# A nanobody against exodeoxyribonuclease V subunit alpha

The target was exodeoxyribonuclease V subunit alpha from Pasteurellaceae, possibly a single domain of it.

Target sequence: MKGYRADCVAQVLQSAVENYADFLHYIQSLSAQNAQLEDNILAEVFAKFNSVRFLTALRTGEFGVEQLNQSIAEKLRQKGLLQFKHSRDWYLGQPVMVNRNDNNVGLFNGDIGIYLGNRRVWFETGDGYKSVSISRVPSHETAFVMTVHKSQGSEFPHTFLVLPTENSPILSKELIYTALTRAKKQLTVFTAENIWKSAVRNPIKRQSGLGNLLSINNRA

Starting nanobody, numbered sequentially along the chain: EVQLQASGGGLVQAGGSLRLSCAASGSISDGYIWAWYRQSPGKERELVAKSLGGLTAIADSVKGRFTISNDAAKNTVDLQMNSLKPEDTAVYYCNARSILPGPRSSGDADVWGQGTQVTVSS

A model of the two together, with the target as the first chain:
Amino acid sequence: MKGYRADCVAQVLQSAVENYADFLHYIQSLSAQNAQLEDNILAEVFAKFNSVRFLTALRTGEFGVEQLNQSIAEKLRQKGLLQFKHSRDWYLGQPVMVNRNDNNVGLFNGDIGIYLGNRRVWFETGDGYKSVSISRVPSHETAFVMTVHKSQGSEFPHTFLVLPTENSPILSKELIYTALTRAKKQLTVFTAENIWKSAVRNPIKRQSGLGNLLSINNRA
Amino acid sequence: EVQLQASGGGLVQAGGSLRLSCAASGSISDGYIWAWYRQSPGKERELVAKSLGGLTAIADSVKGRFTISNDAAKNTVDLQMNSLKPEDTAVYYCNARSILPGPRSSGDADVWGQGTQVTVSS
Repeated sequence: MKGYRADCVAQVLQSAVENYADFLHYIQSLSAQNAQLEDNILAEVFAKFNSVRFLTALRTGEFGVEQLNQSIAEKLRQKGLLQFKHSRDWYLGQPVMVNRNDNNVGLFNGDIGIYLGNRRVWFETGDGYKSVSISRVPSHETAFVMTVHKSQGSEFPHTFLVLPTENSPILSKELIYTALTRAKKQLTVFTAENIWKSAVRNPIKRQSGLGNLLSINNRA
Repeated sequence: EVQLQASGGGLVQAGGSLRLSCAASGSISDGYIWAWYRQSPGKERELVAKSLGGLTAIADSVKGRFTISNDAAKNTVDLQMNSLKPEDTAVYYCNARSILPGPRSSGDADVWGQGTQVTVSS
């Protein structure tokens, strides 16, 4: 099938550069102007970030969420869109996802924040926006990419799904369905042809079912 | 160079049914999302249903009443509309959109058919 690309991480990284550029340029302009982070500005920041979402099925490996986030951050730095000495430092424009509930700061597993400088990470709330000091943010990870199940209940104008190059029990019809339902307007899939055909054609027939596979981590 | 032709629209009384068909002039692989959209006067175009490799998703506003299906032998994607209501009155458009990344060889990432009018009378 023409148009299916084998699995190259470089293609994912290039796509992330193209799709995060508008978001990161906007943040750089806010910093250069010493803009006040009022609700209308924060709404634009989050709207630009949420215009795309990169999803993967795996946590580890070349196509896992951990390595993809590190590689994307480094590629964005090489392109001048991020500035950091070490990728584990806080840096302007860094999106993070909270990994653990913390009632003291009112943050919950799966909450997404963006570091906007001055040692503050900003989060969307039901009542607007709140900032949390970087010293008070609970366990978290960089969130340019997340796992499919961590995006539960959300839709994005453009959803990107990254599949691994080797077959895996987690690659199933239900995984593809979940990505399809996240995509408001467009779905782009990074996959090898054989992996795609296997995932689309094969239902999960195991006793545990797709829900068990997709929920290997905590619920959000 | 895929071209799409939508058909099957018409006038129907509330509670009735219609079946819309979207025929493709070229081969559309399982690398495309086939979709039906509709547009009522004065409103933005909205998604009704989409299909990818046999997987389907239906908009909440029509869930339980509309279904989307593919017919590989006819190279069509159909929208079965049951229990029609006056608010379903719209021009219905079919669409095919590639899921593949990278530069599109011909710029055919997004293909639209001509609309077909559906009118549901009270």

All structures and binding outcomes here were predicted by computation, and none was measured.

## CDR3 and the loops beside it

The first step was T56->P/P101->I. The binder's T56, in CDR2, grazed target Y177, while P101, in CDR3, rested on the target's strand at T188 and F190. The variant ranked far worse, with no reliable pose. Adding or removing a proline can reshape a loop, and either replacement could have been responsible.

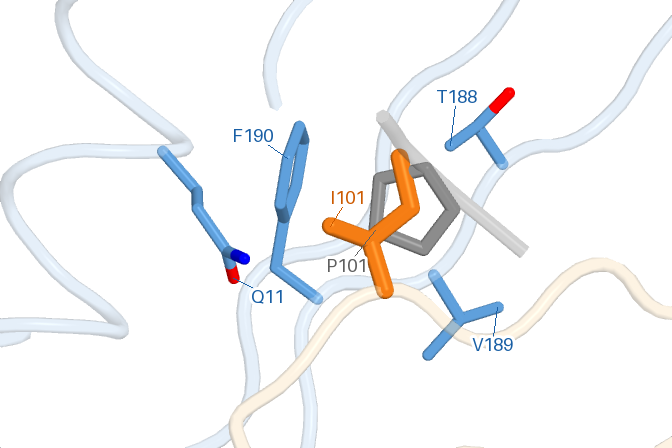
P101->I near target Q11, T188, V189 and F190, with the old side chain gray, the new one orange and target residues blue. These views use one predicted model apiece and draw its polar contacts as dashes; some don't hold up in repeat predictions, and the text doesn't count them.

Next came L100->I, at a CDR3 leucine that lay against target Y4. This ranked far below the starting design, and the complex could not be placed confidently. Isoleucine is the same size but branches next to the backbone, so shape probably mattered here beyond hydrophobicity.

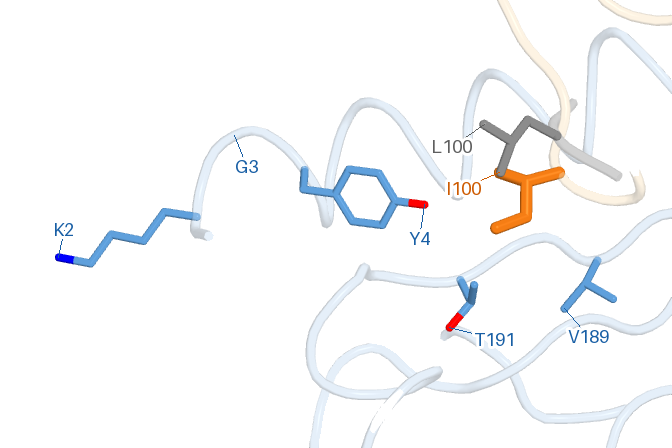
L100->I near target G3, Y4, V189 and T191.

The following step was D30->F/L100->P. In CDR1, D30 made a backbone hydrogen bond to target W196 and a salt bridge with K197, while L100 touched Y4. The pair was expected to hurt badly and gave no trustworthy pose. Losing the charge pair or constraining the CDR3 backbone might each explain that.

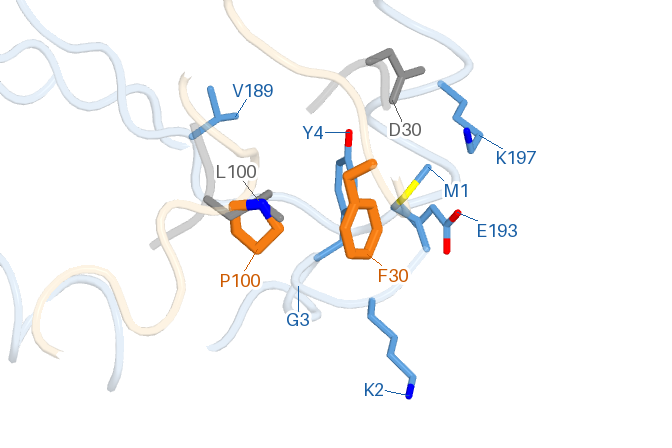
D30->F/L100->P laid onto the earlier design's pose, near target Y4, V189, E193 and K197.

## CDR2 and CDR3 along the helices and strand

G53->A added a methyl group to a CDR2 glycine that only brushed target V200. It ranked far better and became the current lead. A53 now packed against V200, and the binder's R97 traded its hydrogen bond to the target's K185 backbone for one to Q186. The methyl probably filled a small hydrophobic gap and may have steadied the loop.

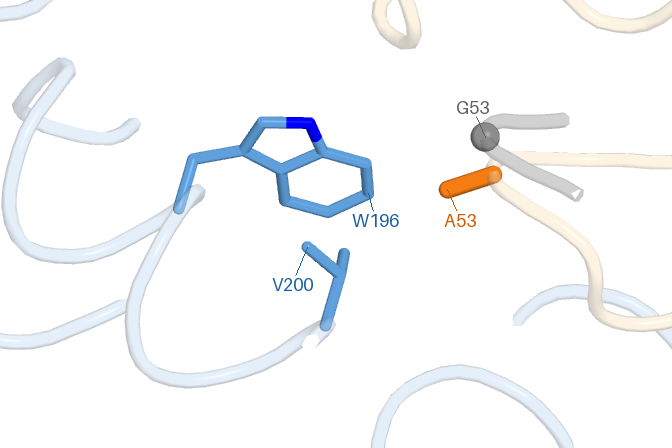
G53->A beside target W196 and V200.

A53->K/P101->V replaced that alanine and the proline, which in the lead touched target Q11, T188 and F190. The result ranked far worse. The binder shifted, leaving K53 off V200 and only grazing target K173. V101 made a backbone hydrogen bond with target V189, but L100 left Y4 and R97 lost its bond to Q186. A long, charged lysine plausibly suited the V200 site poorly, though the valine may have shared the blame.

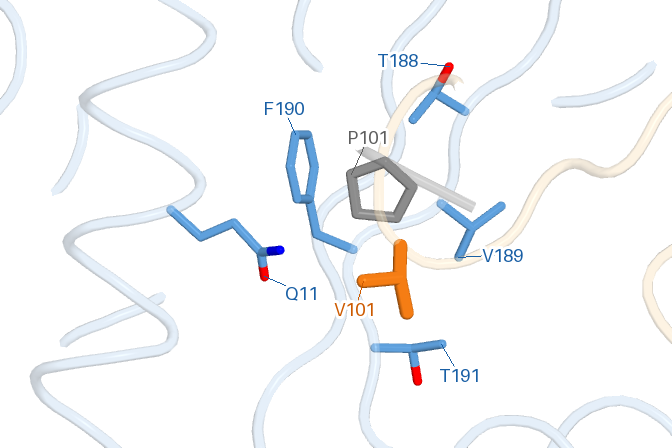
P101->V near target Q11, T188, V189 and F190.

T56->W/L100->F put aromatic rings at the binder's light contact with Y177 and its packing contact with Y4. The ranking stayed about level, so the lead was unchanged. W56 lay against target N217 and hydrogen-bonded to its backbone, while F100 covered target G3, Y4 and T191. Phenylalanine, like leucine, does not branch beside the backbone, which may be why it was tolerated.

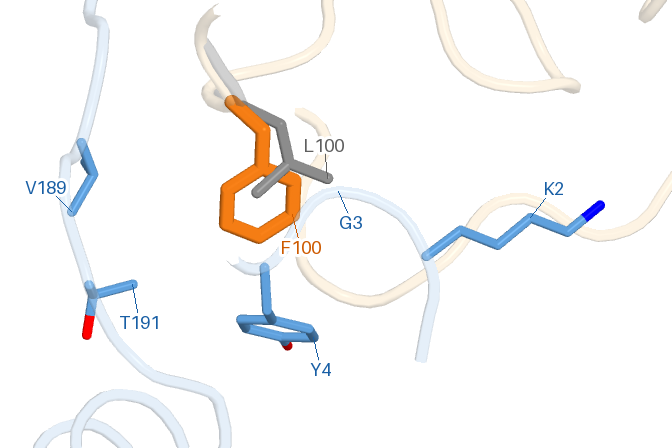
L100->F near target G3, Y4 and T191.

In T56->F/S105->R, the threonine near target Y177 was replaced along with a CDR3 serine that had no stable contact. This variant ranked alongside the lead and was not kept. F56 reached target I216 and N217, and R105 found no lasting partner. Position 56 seemed to have room for a ring but little to gain from one.

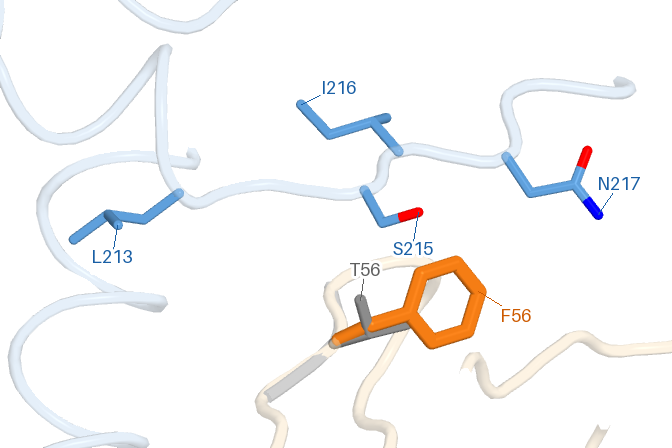
T56->F near target L213, I216 and N217.

## Around target L180 and W196

I33->M/D110->N changed a CDR1 isoleucine lying on target L180 and L187, and a CDR3 aspartate without a steady contact. The pair was expected to help and became the current lead. In a shifted pose, M33 touched target L180 and Q186, and the binder's R97 returned from Q186 to the K185 backbone. Flexible methionine may have eased the fit, but removing the charge at 110 could also have contributed.

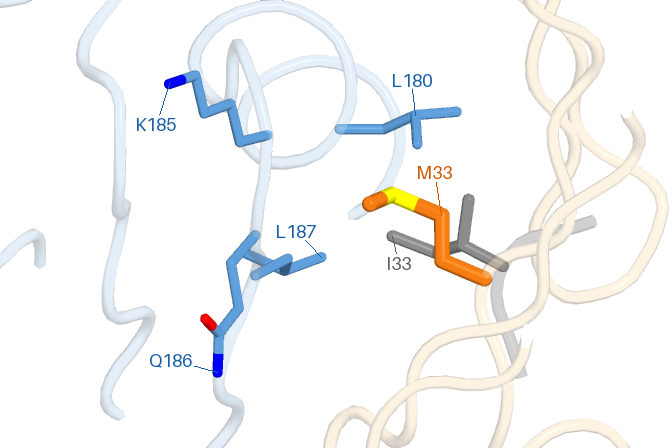
I33->M near target L180, K185, Q186 and L187.

Then came L52->F/I99->V. CDR2's L52 sat against target L180 and W196. CDR3's I99 touched target L187, V189 and W196, and paired backbone to backbone with V189. The variant ranked far worse, with no dependable pose. The ring may have crowded this hydrophobic patch, or the shorter valine may have loosened it.

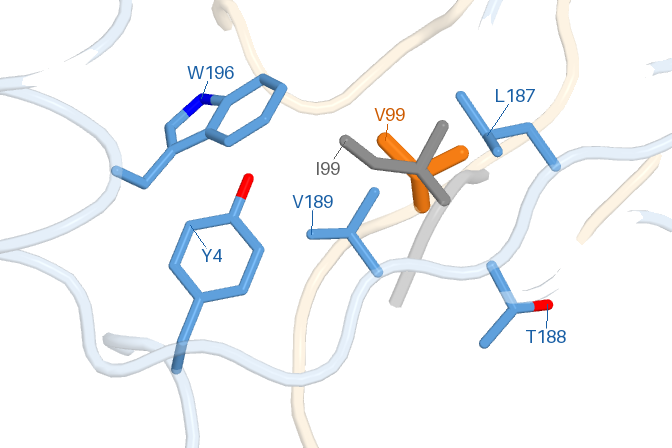
I99->V laid onto the earlier design's pose, near target L187, V189 and W196.

G31->T/A57->V enlarged two small binder residues: G31 in CDR1 skimmed target Y4, and A57 in CDR2 skimmed L180 and T181. This ranked better and took over as the current lead. T31 packed against Y4 and W196, V57 against Y177 and L180, and R97 switched back to Q186. Both replacements plausibly filled spare room, though their contributions could not be separated.

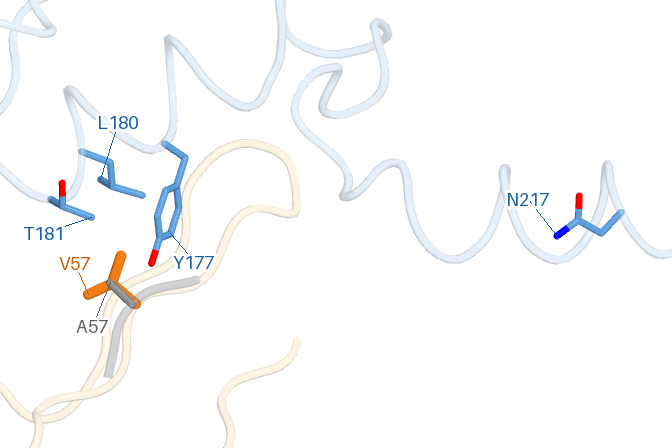
A57->V near target Y177, L180 and T181.

## The outer part of CDR3 and the strand

R104->G/S106->Y altered an arginine that scarcely reached target E18 and a serine with no stable partner. The ranking hardly moved, and the lead stood. Neither new residue held a contact, suggesting that this stretch of CDR3 contributed little.

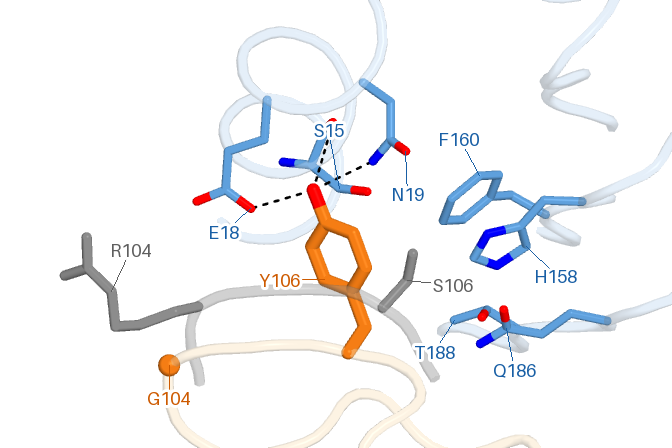
R104->G/S106->Y with target E18, H158, F160 and Q186.

I99->V/A109->G shortened the isoleucine on target L187, V189 and W196, and changed a CDR3 alanine that made no steady contact. It was expected neither to help nor to hurt, and was not adopted. V99 lost W196 but kept L187, V189 and the backbone hydrogen bond. That tolerance pointed to L52->F as the likelier cause of the earlier loss, although the lead had changed in between.

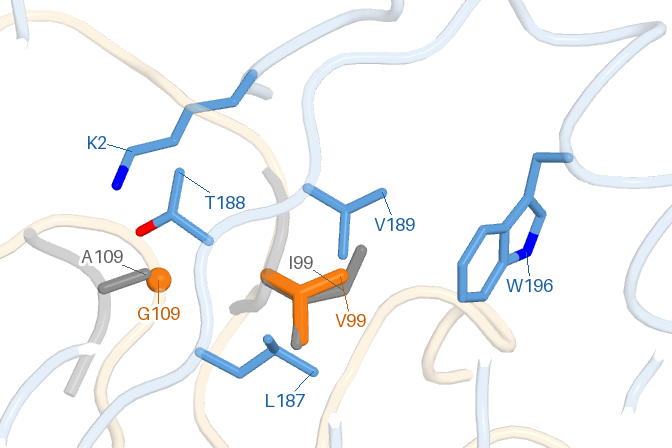
I99->V/A109->G with target L187, V189 and W196.

## From the A183 loop to the K173 helix, by way of the strand

The next step was K50->R/G107->Y. CDR2's K50 lay on target L180 and hydrogen-bonded to the backbones of L180 and A183, while CDR3's G107 had no regular partner. The variant ranked about the same and was set aside. R50 bonded to the backbones of target A183, K184 and K185 and packed on K185, while Y107 stayed free. Either basic side chain apparently could satisfy the backbone carbonyls here.

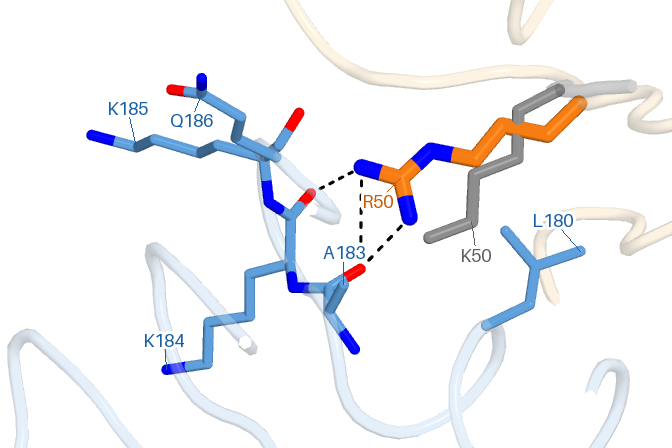
K50->R near target L180, A183, K184 and K185.

P101->A/S106->L replaced the proline on target Q11, T188 and F190, and the binder's unengaged S106. No real change in rank followed, and the lead remained. A101 kept only F190, and L106 made no lasting contact. Proline thus appeared dispensable. The earlier isoleucine and valine may have been too bulky near the backbone, but neither was tried alone.

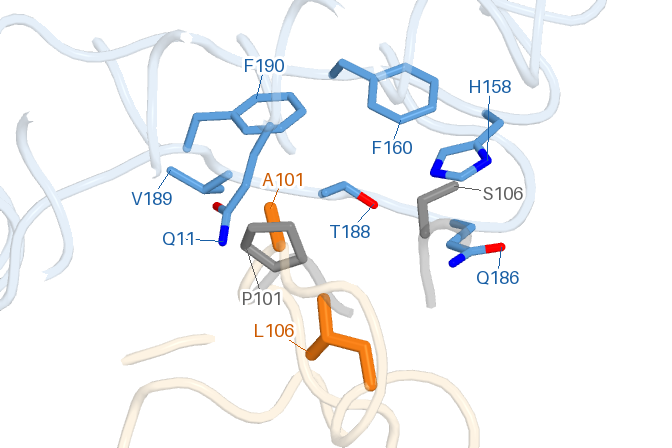
P101->A/S106->L with target Q11, T188 and F190.

L55->T shortened a CDR2 leucine resting on target K173, I176 and Y177. It ranked level with the lead and was not carried forward. T55 retained K173 and Y177, while the binder's L52 picked up I176, perhaps compensating for the smaller side chain.

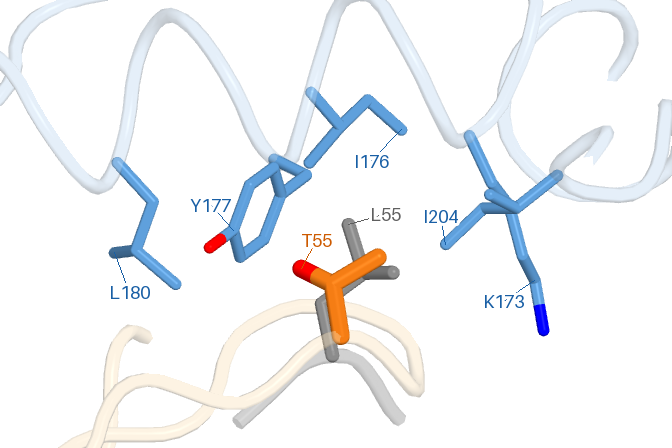
L55->T near target K173, I176 and Y177.

## The whole interface

The best design carried G31->T/I33->M/G53->A/A57->V/D110->N. It ranked far better than the start, with a confidently predicted interface.

Final sequence: EVQLQASGGGLVQAGGSLRLSCAASGSISDTYMWAWYRQSPGKERELVAKSLAGLTVIADSVKGRFTISNDAAKNTVDLQMNSLKPEDTAVYYCNARSILPGPRSSGDANVWGQGTQVTVSS

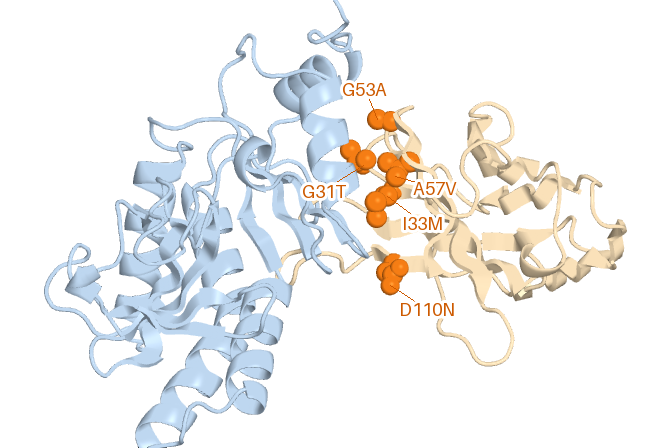
The final complex, with the target pale blue, the binder pale orange and side chains that differ from the start as orange spheres.

The predictions favored close hydrophobic packing on target Y177, L180, W196 and V200, supplied by the binder's T31, M33, L52, A53 and V57. The clearest gain came from alanine at 53. Along the target's strand, they favored isoleucine or valine at binder 99, paired with the V189 backbone, and a compact proline or alanine at 101. Leucine or phenylalanine at 100 suited target Y4.

The modelled polar anchors were the binder's D30 against target K197, R97 against Q186, and lysine or arginine at 50 facing the backbone around A183. Binder position 55 accepted threonine, while rings at 56 and replacements at 104–107 and 109 brought no predicted gain.

The clearest replacement to avoid was isoleucine at binder 100. Phenylalanine at 30 or 52, lysine at 53, proline at 56 or 100, and isoleucine or valine at 101 also appeared in poorly ranked designs, but only in pairs, so the case against each was less certain.